# Shaping a minibinder for a bacterial thioesterase family protein

Target sequence: MAELLTLYHDHVRPEWIDYNGHMNDGYYAVAFGLATEQVQDFLGMDADYRVRTKGTLYTVEAHLNYLHELKEGDPIMVTAMLLGVDNKRIHLFEQMYHEEEGYLAATMEFMFLHVDQGLGRSAPIPPDILTRLQTLEAAHAQFARPPQVGRRISM

Starting binder sequence: GKKTMSDYFKNEEEAEEYFRALAEKLEEEGLSYDERYRAMMKVAKEFGNDPDVSFVMFKVFILQ

Predicted complex (target, then binder):
């Protein structure tokens, strides 16, 4: 039974709170970034990979939706759905839930580019990691795309 | 020198059966998704970090 990746669990930290007592909009992106680190580790693009190969992921586009406020101490979890991959790019969709109450608080859609930092330019994703990504893409293709995927700001 | 998947398992099917049984045991113990992944990775590393064994574990985990 295939599942979305659920690798990141946390609580809304005191330092993430704004003057209104709610999670600051900038810290949603920080939390989604922490979840992305777990996805990278899952795929084998961990700290050792970055040192050994100079390979890393650059975020080249992101779109964030704020759907419900979060408060200090709220338990959160982030799911990740792989929307697509090619030889250099990864299209990832993350959903942040209040873990106990179950509501969706925010989403973040990413486009990542694989970069060789030693060469200063994009580089192909190594075959073993690309095979893992393709396996995950096929497994996640079974899920309907959430309504926030591909959304642009409009009235 | 270095051991490969054929040193640990008769074939890929045997490796798959091993990791499926492990995944079922971990789920029955009530481990969360990320806890099960980390436990299976720990076990896969005991096979010399062989990339074929690691990929079998990955595939089994994704399809569980």
């Amino acid at each position: 039974m295939a599942e979305l990746l659920t690798l990141y669990h946390d609580h809304v930290r005191p330092e993430w709170i704004d003057y209104n007592g709610h999670m600051n909009d900038g810290y949603y992106a920080v939390a989604f970034g922490l979840a992305t680190e777990q996805v990278q580790d899952f795929l084998g693009m961990d700290a050792d990979y970055r040192v050994r190969t100079k390979g890393t992921l650059y975020t080249v586009e992101a779109h964030l939706n704020y759907l419900h406020e979060l408060k200090e101490g709220d338990p959160i979890m982030v799911t990740a759905m792989l929307l697509g991959v090619d030889n250099k790019r990864i299209h990832l969709f993350e959903q942040m839930y209040h873990e106990e109450e179950g509501y969706l608080a925010a989403t973040m859609e990413f486009m990542f580019l694989h970069v060789d930092q030693g060469l200063g330019r994009s580089a192909p994703i190594p075959p073993d990691i690309l095979t893992r990504l393709q396996t995950l893409e096929a497994a996640h293709a079974q899920f309907a795309r959430p309504p926030q995927v591909g959304r642009r700001i409009s009235m | 020198g270095k051991k490969t998947m054929s040193d640990y398992f008769k074939n890929e099917e045997e490796a798959e059966e091993y990791f499926r049984a492990l995944a079922e045991k971990l789920e029955e113990e009530g481990l969360s998704y990320d806890e099960r992944y980390r436990a299976m990775m720990k076990v896969a590393k005991e096979f010399g970090n062989d990339p074929d064994v690691s990929f079998v574990m990955f595939k089994v985990f994704i399809l569980q």

The target is a thioesterase family protein from bacteria, and the binder is a 64-residue minibinder. The site brings together three parts of the target: the N-terminal stretch from Met1 to His9, a helical patch with Gln38, Phe42 and Leu43, and a helical surface running from Thr131 to Ala139.

All structures here are computed, as is every verdict on binding; nothing is measured. Each design makes one or more replacements in the working design, meaning the best binder so far.

## 1. S54D, F58M and Q64Y

Problem: The starting binder has no reliable placement on the target, so its contacts are unknown. What happens with S54D and F58M in its third helix, plus Q64Y at its tail?

Solution: Predicted binding is weaker, and the starting sequence stays. This design cannot be placed reliably either, so contacts offer no explanation.

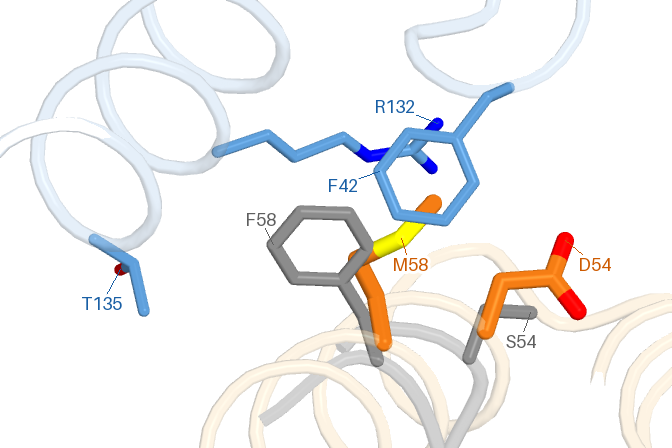
F58M and S54D near target Phe42, Arg132 and Thr135, with old side chains in gray, new ones in orange and target residues in blue. Only one of the repeated predictions is pictured each time, with dashes for its possible hydrogen bonds; some don't hold up in repeat predictions, and the text doesn't count them.

## 2. D34P, Y37F and I62V

Problem: Binder Asp34 and Tyr37 lie in helix 2 and Ile62 in helix 3, all without known partners. How do D34P, Y37F and I62V fare together?

Solution: The combination is expected to hurt and is dropped. The binder's position remains uncertain, and no single replacement can be blamed.

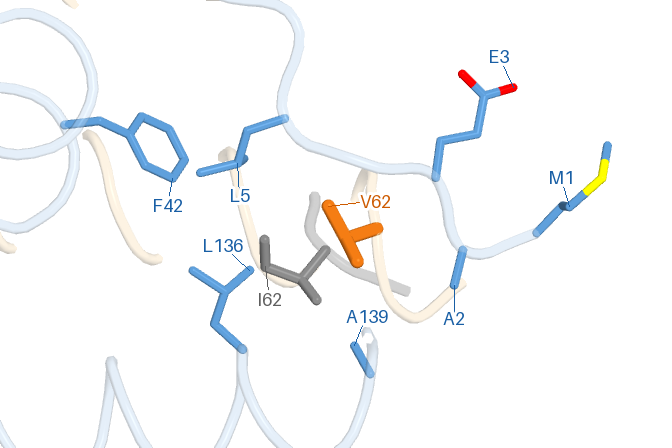
I62V among target residues including Met1, Leu5, Phe42 and Leu136.

## 3. F55S, F58L and L63I

Problem: F55S and F58L remove two aromatic rings from helix 3, while L63I moves a side-chain branch. With the original contacts still unknown, what follows?

Solution: Again predicted binding is weaker, with no dependable model of the complex to say why. The starting sequence remains the working design.

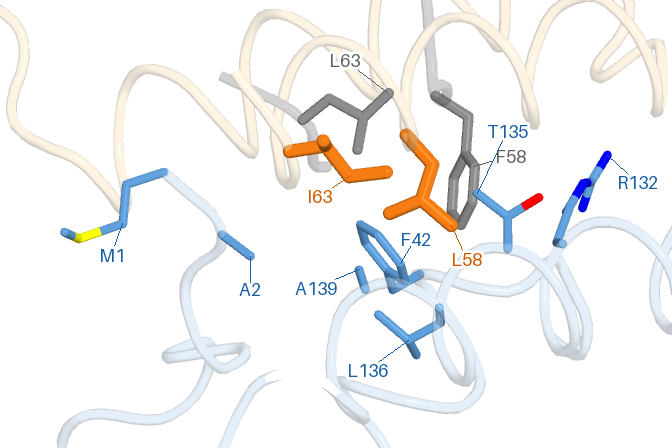
F58L and L63I near target Phe42, Arg132, Thr135 and Ala139.

## 4. P51E

Problem: Binder Pro51 sits in helix 3, with no established contact. What does P51E, a flexible acid in place of a rigid ring, do?

Solution: Predicted binding is stronger, and P51E enters the working design. The binder now has a credible placement, though Glu51 lies near target Asp128, a like charge. That contact does not explain the gain; removing proline may instead help the helix take a suitable shape.

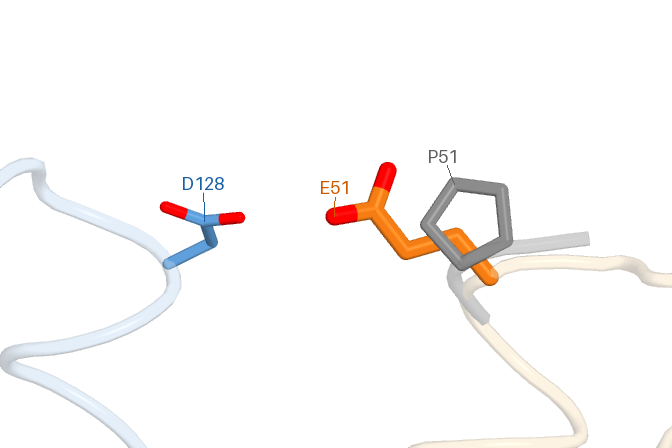
P51E beside target Asp128.

## 5. Y33Q, D34P and M41K

Problem: In binder helix 2, Tyr33 rests against target Glu3, Leu5, Thr6 and Leu7. Binder Asp34 also meets target Leu7, while binder Met41 has no consistent partner. What comes of Y33Q, D34P and M41K?

Solution: The trio is expected to help, and all three carry forward. Binder Gln33 hydrogen-bonds to target Glu3 and the backbone of Leu4 and Thr6. Binder Pro34 keeps the contact with target Leu7, and position 41 stays unengaged.

Elsewhere, binder Arg38 loses a hydrogen bond to target Gln38, and binder Phe58 and Ile62 leave target Thr135. An amide suits exposed backbone, so the new bonds may outweigh these losses, though no replacement is tested alone here.

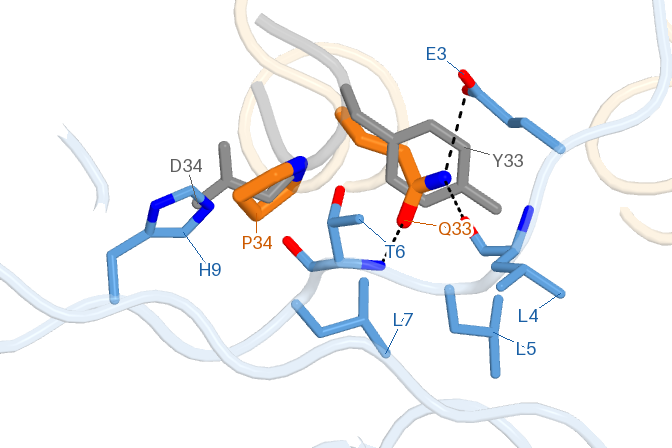
Y33Q and D34P along target Glu3 to Leu7 and His9.

## 6. K59A

Problem: Lys59, in binder helix 3, only grazes target Thr135. Does trimming it with K59A matter?

Solution: Predicted binding is far weaker, so Lys59 stays. The binder loses its defined placement, which so light a contact cannot explain. Lysine's charge or its role within the binder may matter.

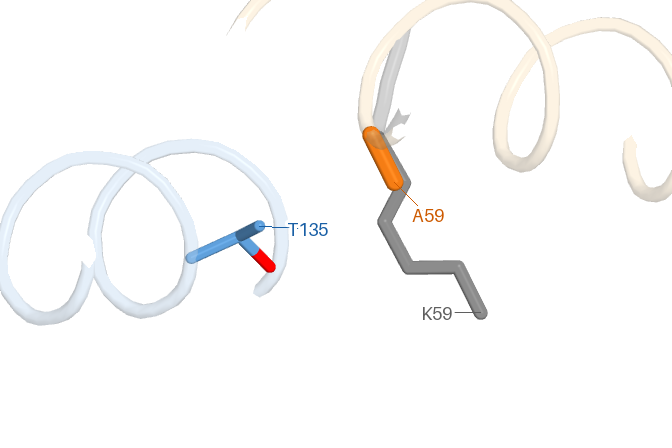
K59A beside target Thr135.

## 7. Q33L, Y37R and F58M

Problem: Binder Gln33 hydrogen-bonds to the target's N-terminal stretch. Binder Tyr37 leans on target Phe42 and bonds to its backbone, while binder Phe58 contacts target Phe42, Leu43 and Arg132. How do Q33L, Y37R and F58M perform?

Solution: They are expected to hurt badly and are discarded. No reliable complex emerges. Losing an amide and two rings plausibly undermines both helices' contacts, but the effects cannot be separated.

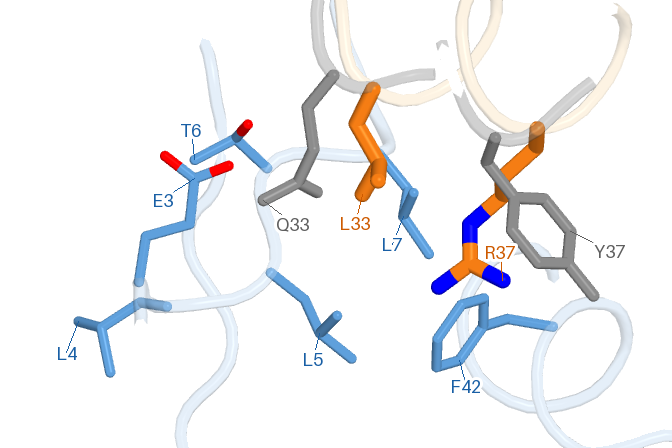
Q33L and Y37R overlaid on the working design's pose, near target Glu3 to Leu7 and Phe42.

## 8. F58I

Problem: Binder Phe58 nestles against target Phe42, Leu43 and Arg132. What if F58I keeps the position hydrophobic but changes its shape?

Solution: Predicted binding is much weaker, and Phe58 is retained. The placement becomes uncertain, perhaps because short, branched isoleucine cannot span the two helical patches as a broad ring does.

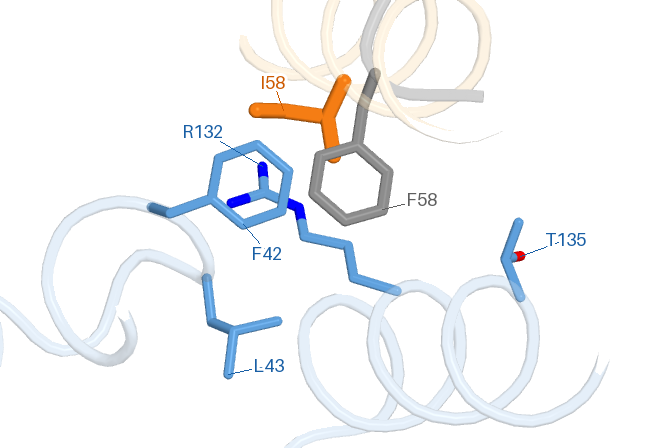
F58I near target Phe42, Leu43, Arg132 and Thr135.

## 9. L63F

Problem: At the end of helix 3, binder Leu63 touches target Ala139. What does the larger ring of L63F bring?

Solution: Predicted binding is essentially unchanged, so the working design keeps Leu63. Binder Phe63 contacts target Thr135 and Ala139, and its backbone bonds to that of target Met1. Binder Phe58 regains target Thr135, while binder Gln33 stops packing against target Glu3. Added contacts need not bring a net gain.

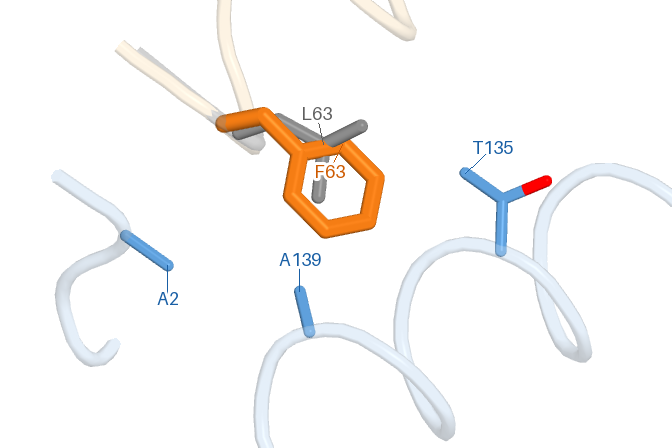
L63F near target Ala2, Thr135 and Ala139.

## 10. F55L

Problem: Phe55, in binder helix 3, lies against target Thr131 and Arg132. How does F55L compare?

Solution: The replacement is expected to be roughly neutral and is not adopted. Leucine keeps only the contact with target Thr131, suggesting that the ring's reach to target Arg132 adds little.

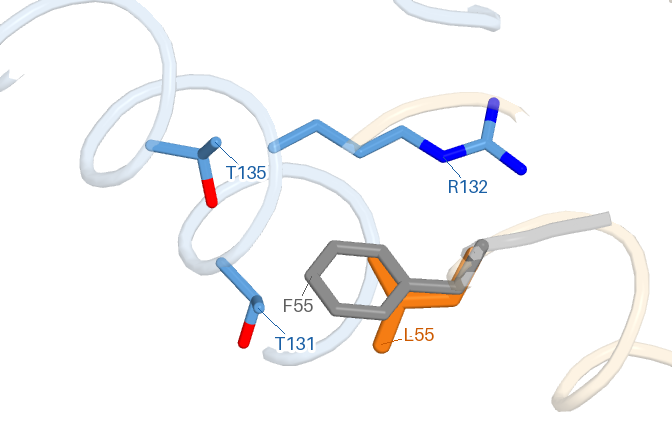
F55L near target Thr131, Arg132 and Thr135.

## 11. F61W

Problem: Binder Phe61, also in helix 3, presses on target Phe42. What happens when F61W enlarges the ring?

Solution: Far weaker predicted binding leaves Phe61 in place. The design has no trustworthy placement, possibly because tryptophan is too bulky for this space.

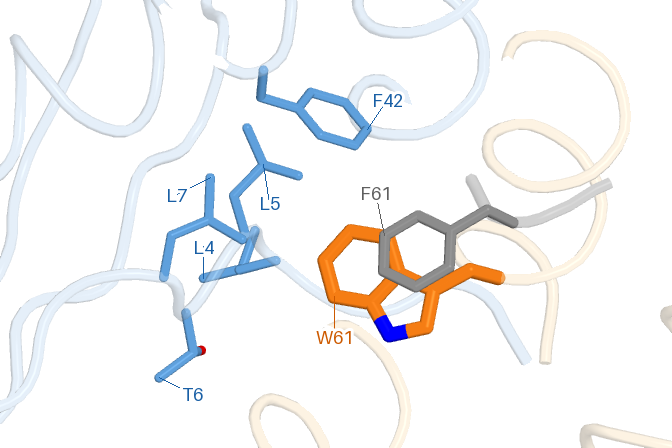
F61W near target Phe42 and Leu4 to Leu7.

## 12. S54Q, F58W and L63F

Problem: Binder Ser54 hydrogen-bonds to target Arg132, binder Phe58 meets target Phe42, Leu43 and Arg132, and binder Leu63 touches target Ala139. What do S54Q, F58W and L63F do together?

Solution: Predicted binding is stronger, and all three join the working design. Binder Trp58 contacts target Phe42, Arg132 and Thr135 and hydrogen-bonds to the Phe42 backbone. On the binder, Gln54 has no lasting partner, Phe63 covers target Thr135 and Ala139, and Pro34 reaches target His9.

Tryptophan offers a hydrogen-bond donor that phenylalanine lacks, and L63F alone is about neutral. F58W is therefore a plausible contributor, though its effect is not isolated.

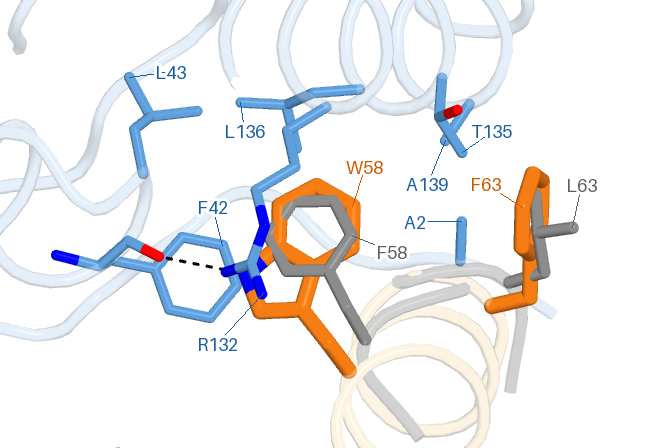
F58W and L63F near target Phe42, Arg132, Thr135 and Ala139.

## 13. I62V

Problem: Binder Ile62 sits against target Phe42, Thr135 and Leu136. What does removing one carbon with I62V do?

Solution: It is expected to help, and Val62 is kept. Valine still meets target Phe42 and Leu136 but releases Thr135, so it may relieve crowding. The same replacement appears in the discarded second design, where its companions or the different background may mask its value.

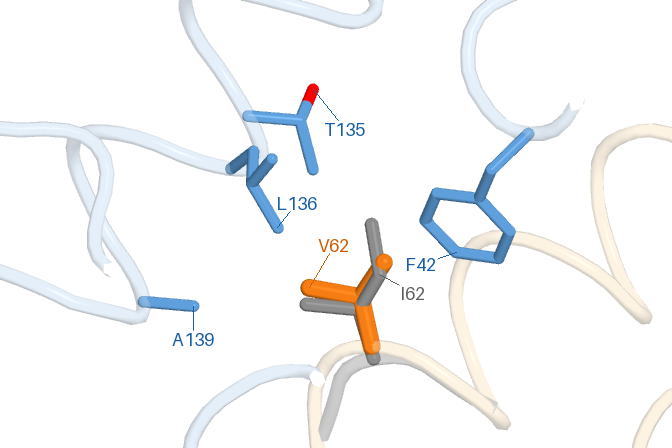
I62V near target Phe42, Thr135, Leu136 and Ala139.

## 14. P34A

Problem: Binder Pro34 touches target Leu7 and His9. How does P34A change things?

Solution: Stronger predicted binding brings Ala34 into the working design. Alanine touches only target Leu7, which binder Tyr37 now reaches too, and binder Val62 gains a backbone-to-backbone hydrogen bond with target Met1.

In exchange, binder Gln33 loses a bond to target Thr6 while still holding its backbone, binder Arg36 loses a salt bridge to target Glu3, and binder Phe63 leaves target Ala139. Alanine may let helix 2 settle more comfortably.

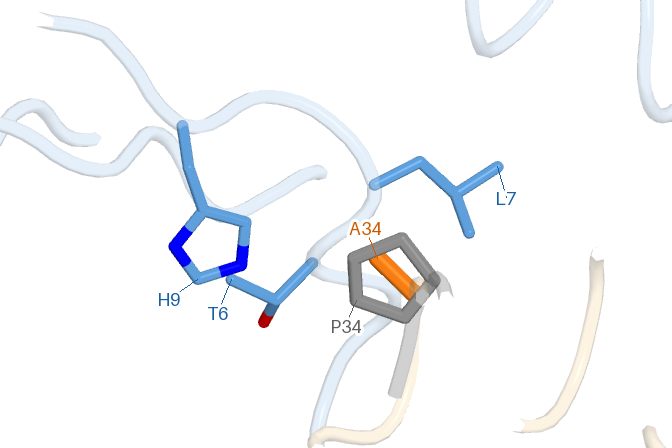
P34A near target Thr6, Leu7 and His9.

## 15. Q33L, Y37L and V62I

Problem: Binder Gln33 bonds to the backbone of target Leu4 and Thr6, binder Tyr37 contacts target Leu7 and Phe42, and binder Val62 meets target Met1, Phe42 and Leu136. What follows from Q33L, Y37L and V62I?

Solution: The set is expected to hurt severely and is rejected, with no clear placement. All three may contribute: the leucines lack the amide and the ring, and V62I reverses an earlier gain.

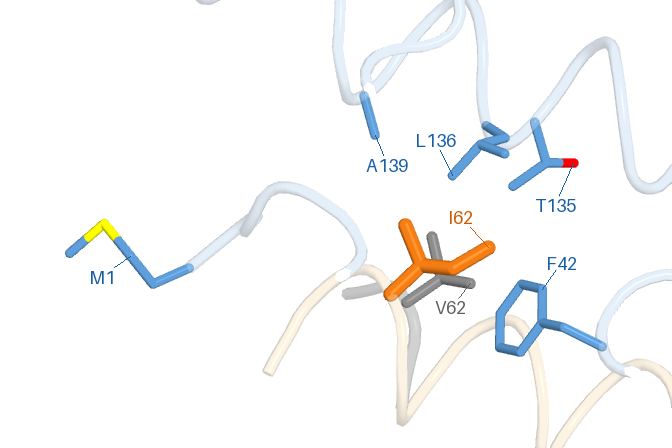
V62I near target Met1, Phe42, Thr135 and Leu136.

## 16. Q33T

Problem: Besides bonding to the target backbone, binder Gln33 rests on target Leu5. What does Q33T, shorter but still polar, do?

Solution: Predicted binding is far weaker, so Gln33 stays. Threonine merely brushes target Glu3 and Thr6. Binder Arg36 regains its salt bridge to target Glu3, while binder Phe63 returns to target Ala139 and takes over the target Met1 bond from binder Val62. These shifts do not compensate, and threonine is probably too short to make glutamine's bonds.

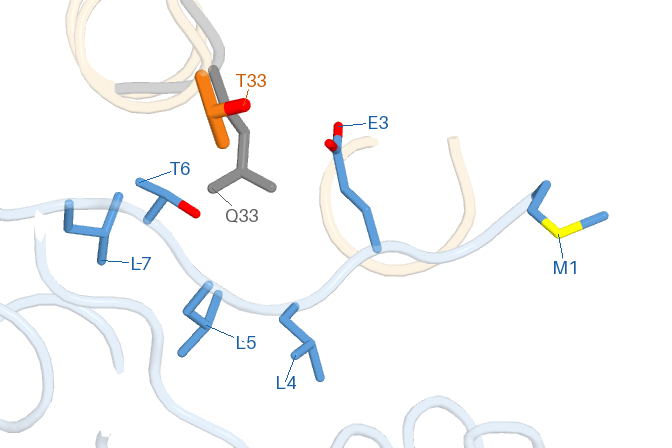
Q33T near target Met1 and Glu3 to Leu7.

## The resulting binder

Design 14 is the best overall, with far stronger predicted binding than the start and a confidently modelled interface. Relative to the start, it carries Y33Q, D34A, M41K, P51E, S54Q, F58W, I62V and L63F.

Final sequence: GKKTMSDYFKNEEEAEEYFRALAEKLEEEGLSQAERYRAMKKVAKEFGNDEDVQFVMWKVFVFQ

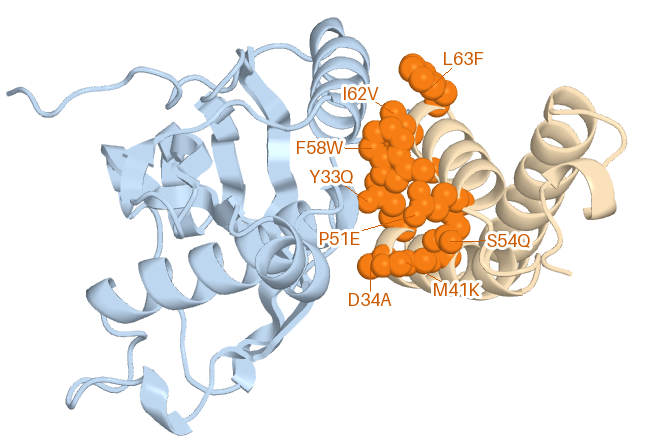
The final complex, with the target in pale blue, the binder in pale orange and side chains that differ from the start as orange spheres.

## What this target wants

Along the target's N-terminal stretch, the predictions favor glutamine at binder position 33, long enough to hydrogen-bond to the backbone. Beside it, a small Ala34 fits against target Leu7, and binder Arg38 bonds to that residue's backbone.

Around target Phe42, they favor a closely fitted cluster of binder residues: aromatic Tyr37 and Phe61, a broad ring such as tryptophan at 58, and compact valine at 62. Binder positions 55 and 63 appear more forgiving, accepting leucine or phenylalanine.

The predictions argue against proline at binder positions 51 and 34, where glutamate and alanine respectively do better. They also disfavor shortening Gln33, removing the ring at 58, enlarging Phe61, or trimming Lys59 to alanine, however slight its contact looks.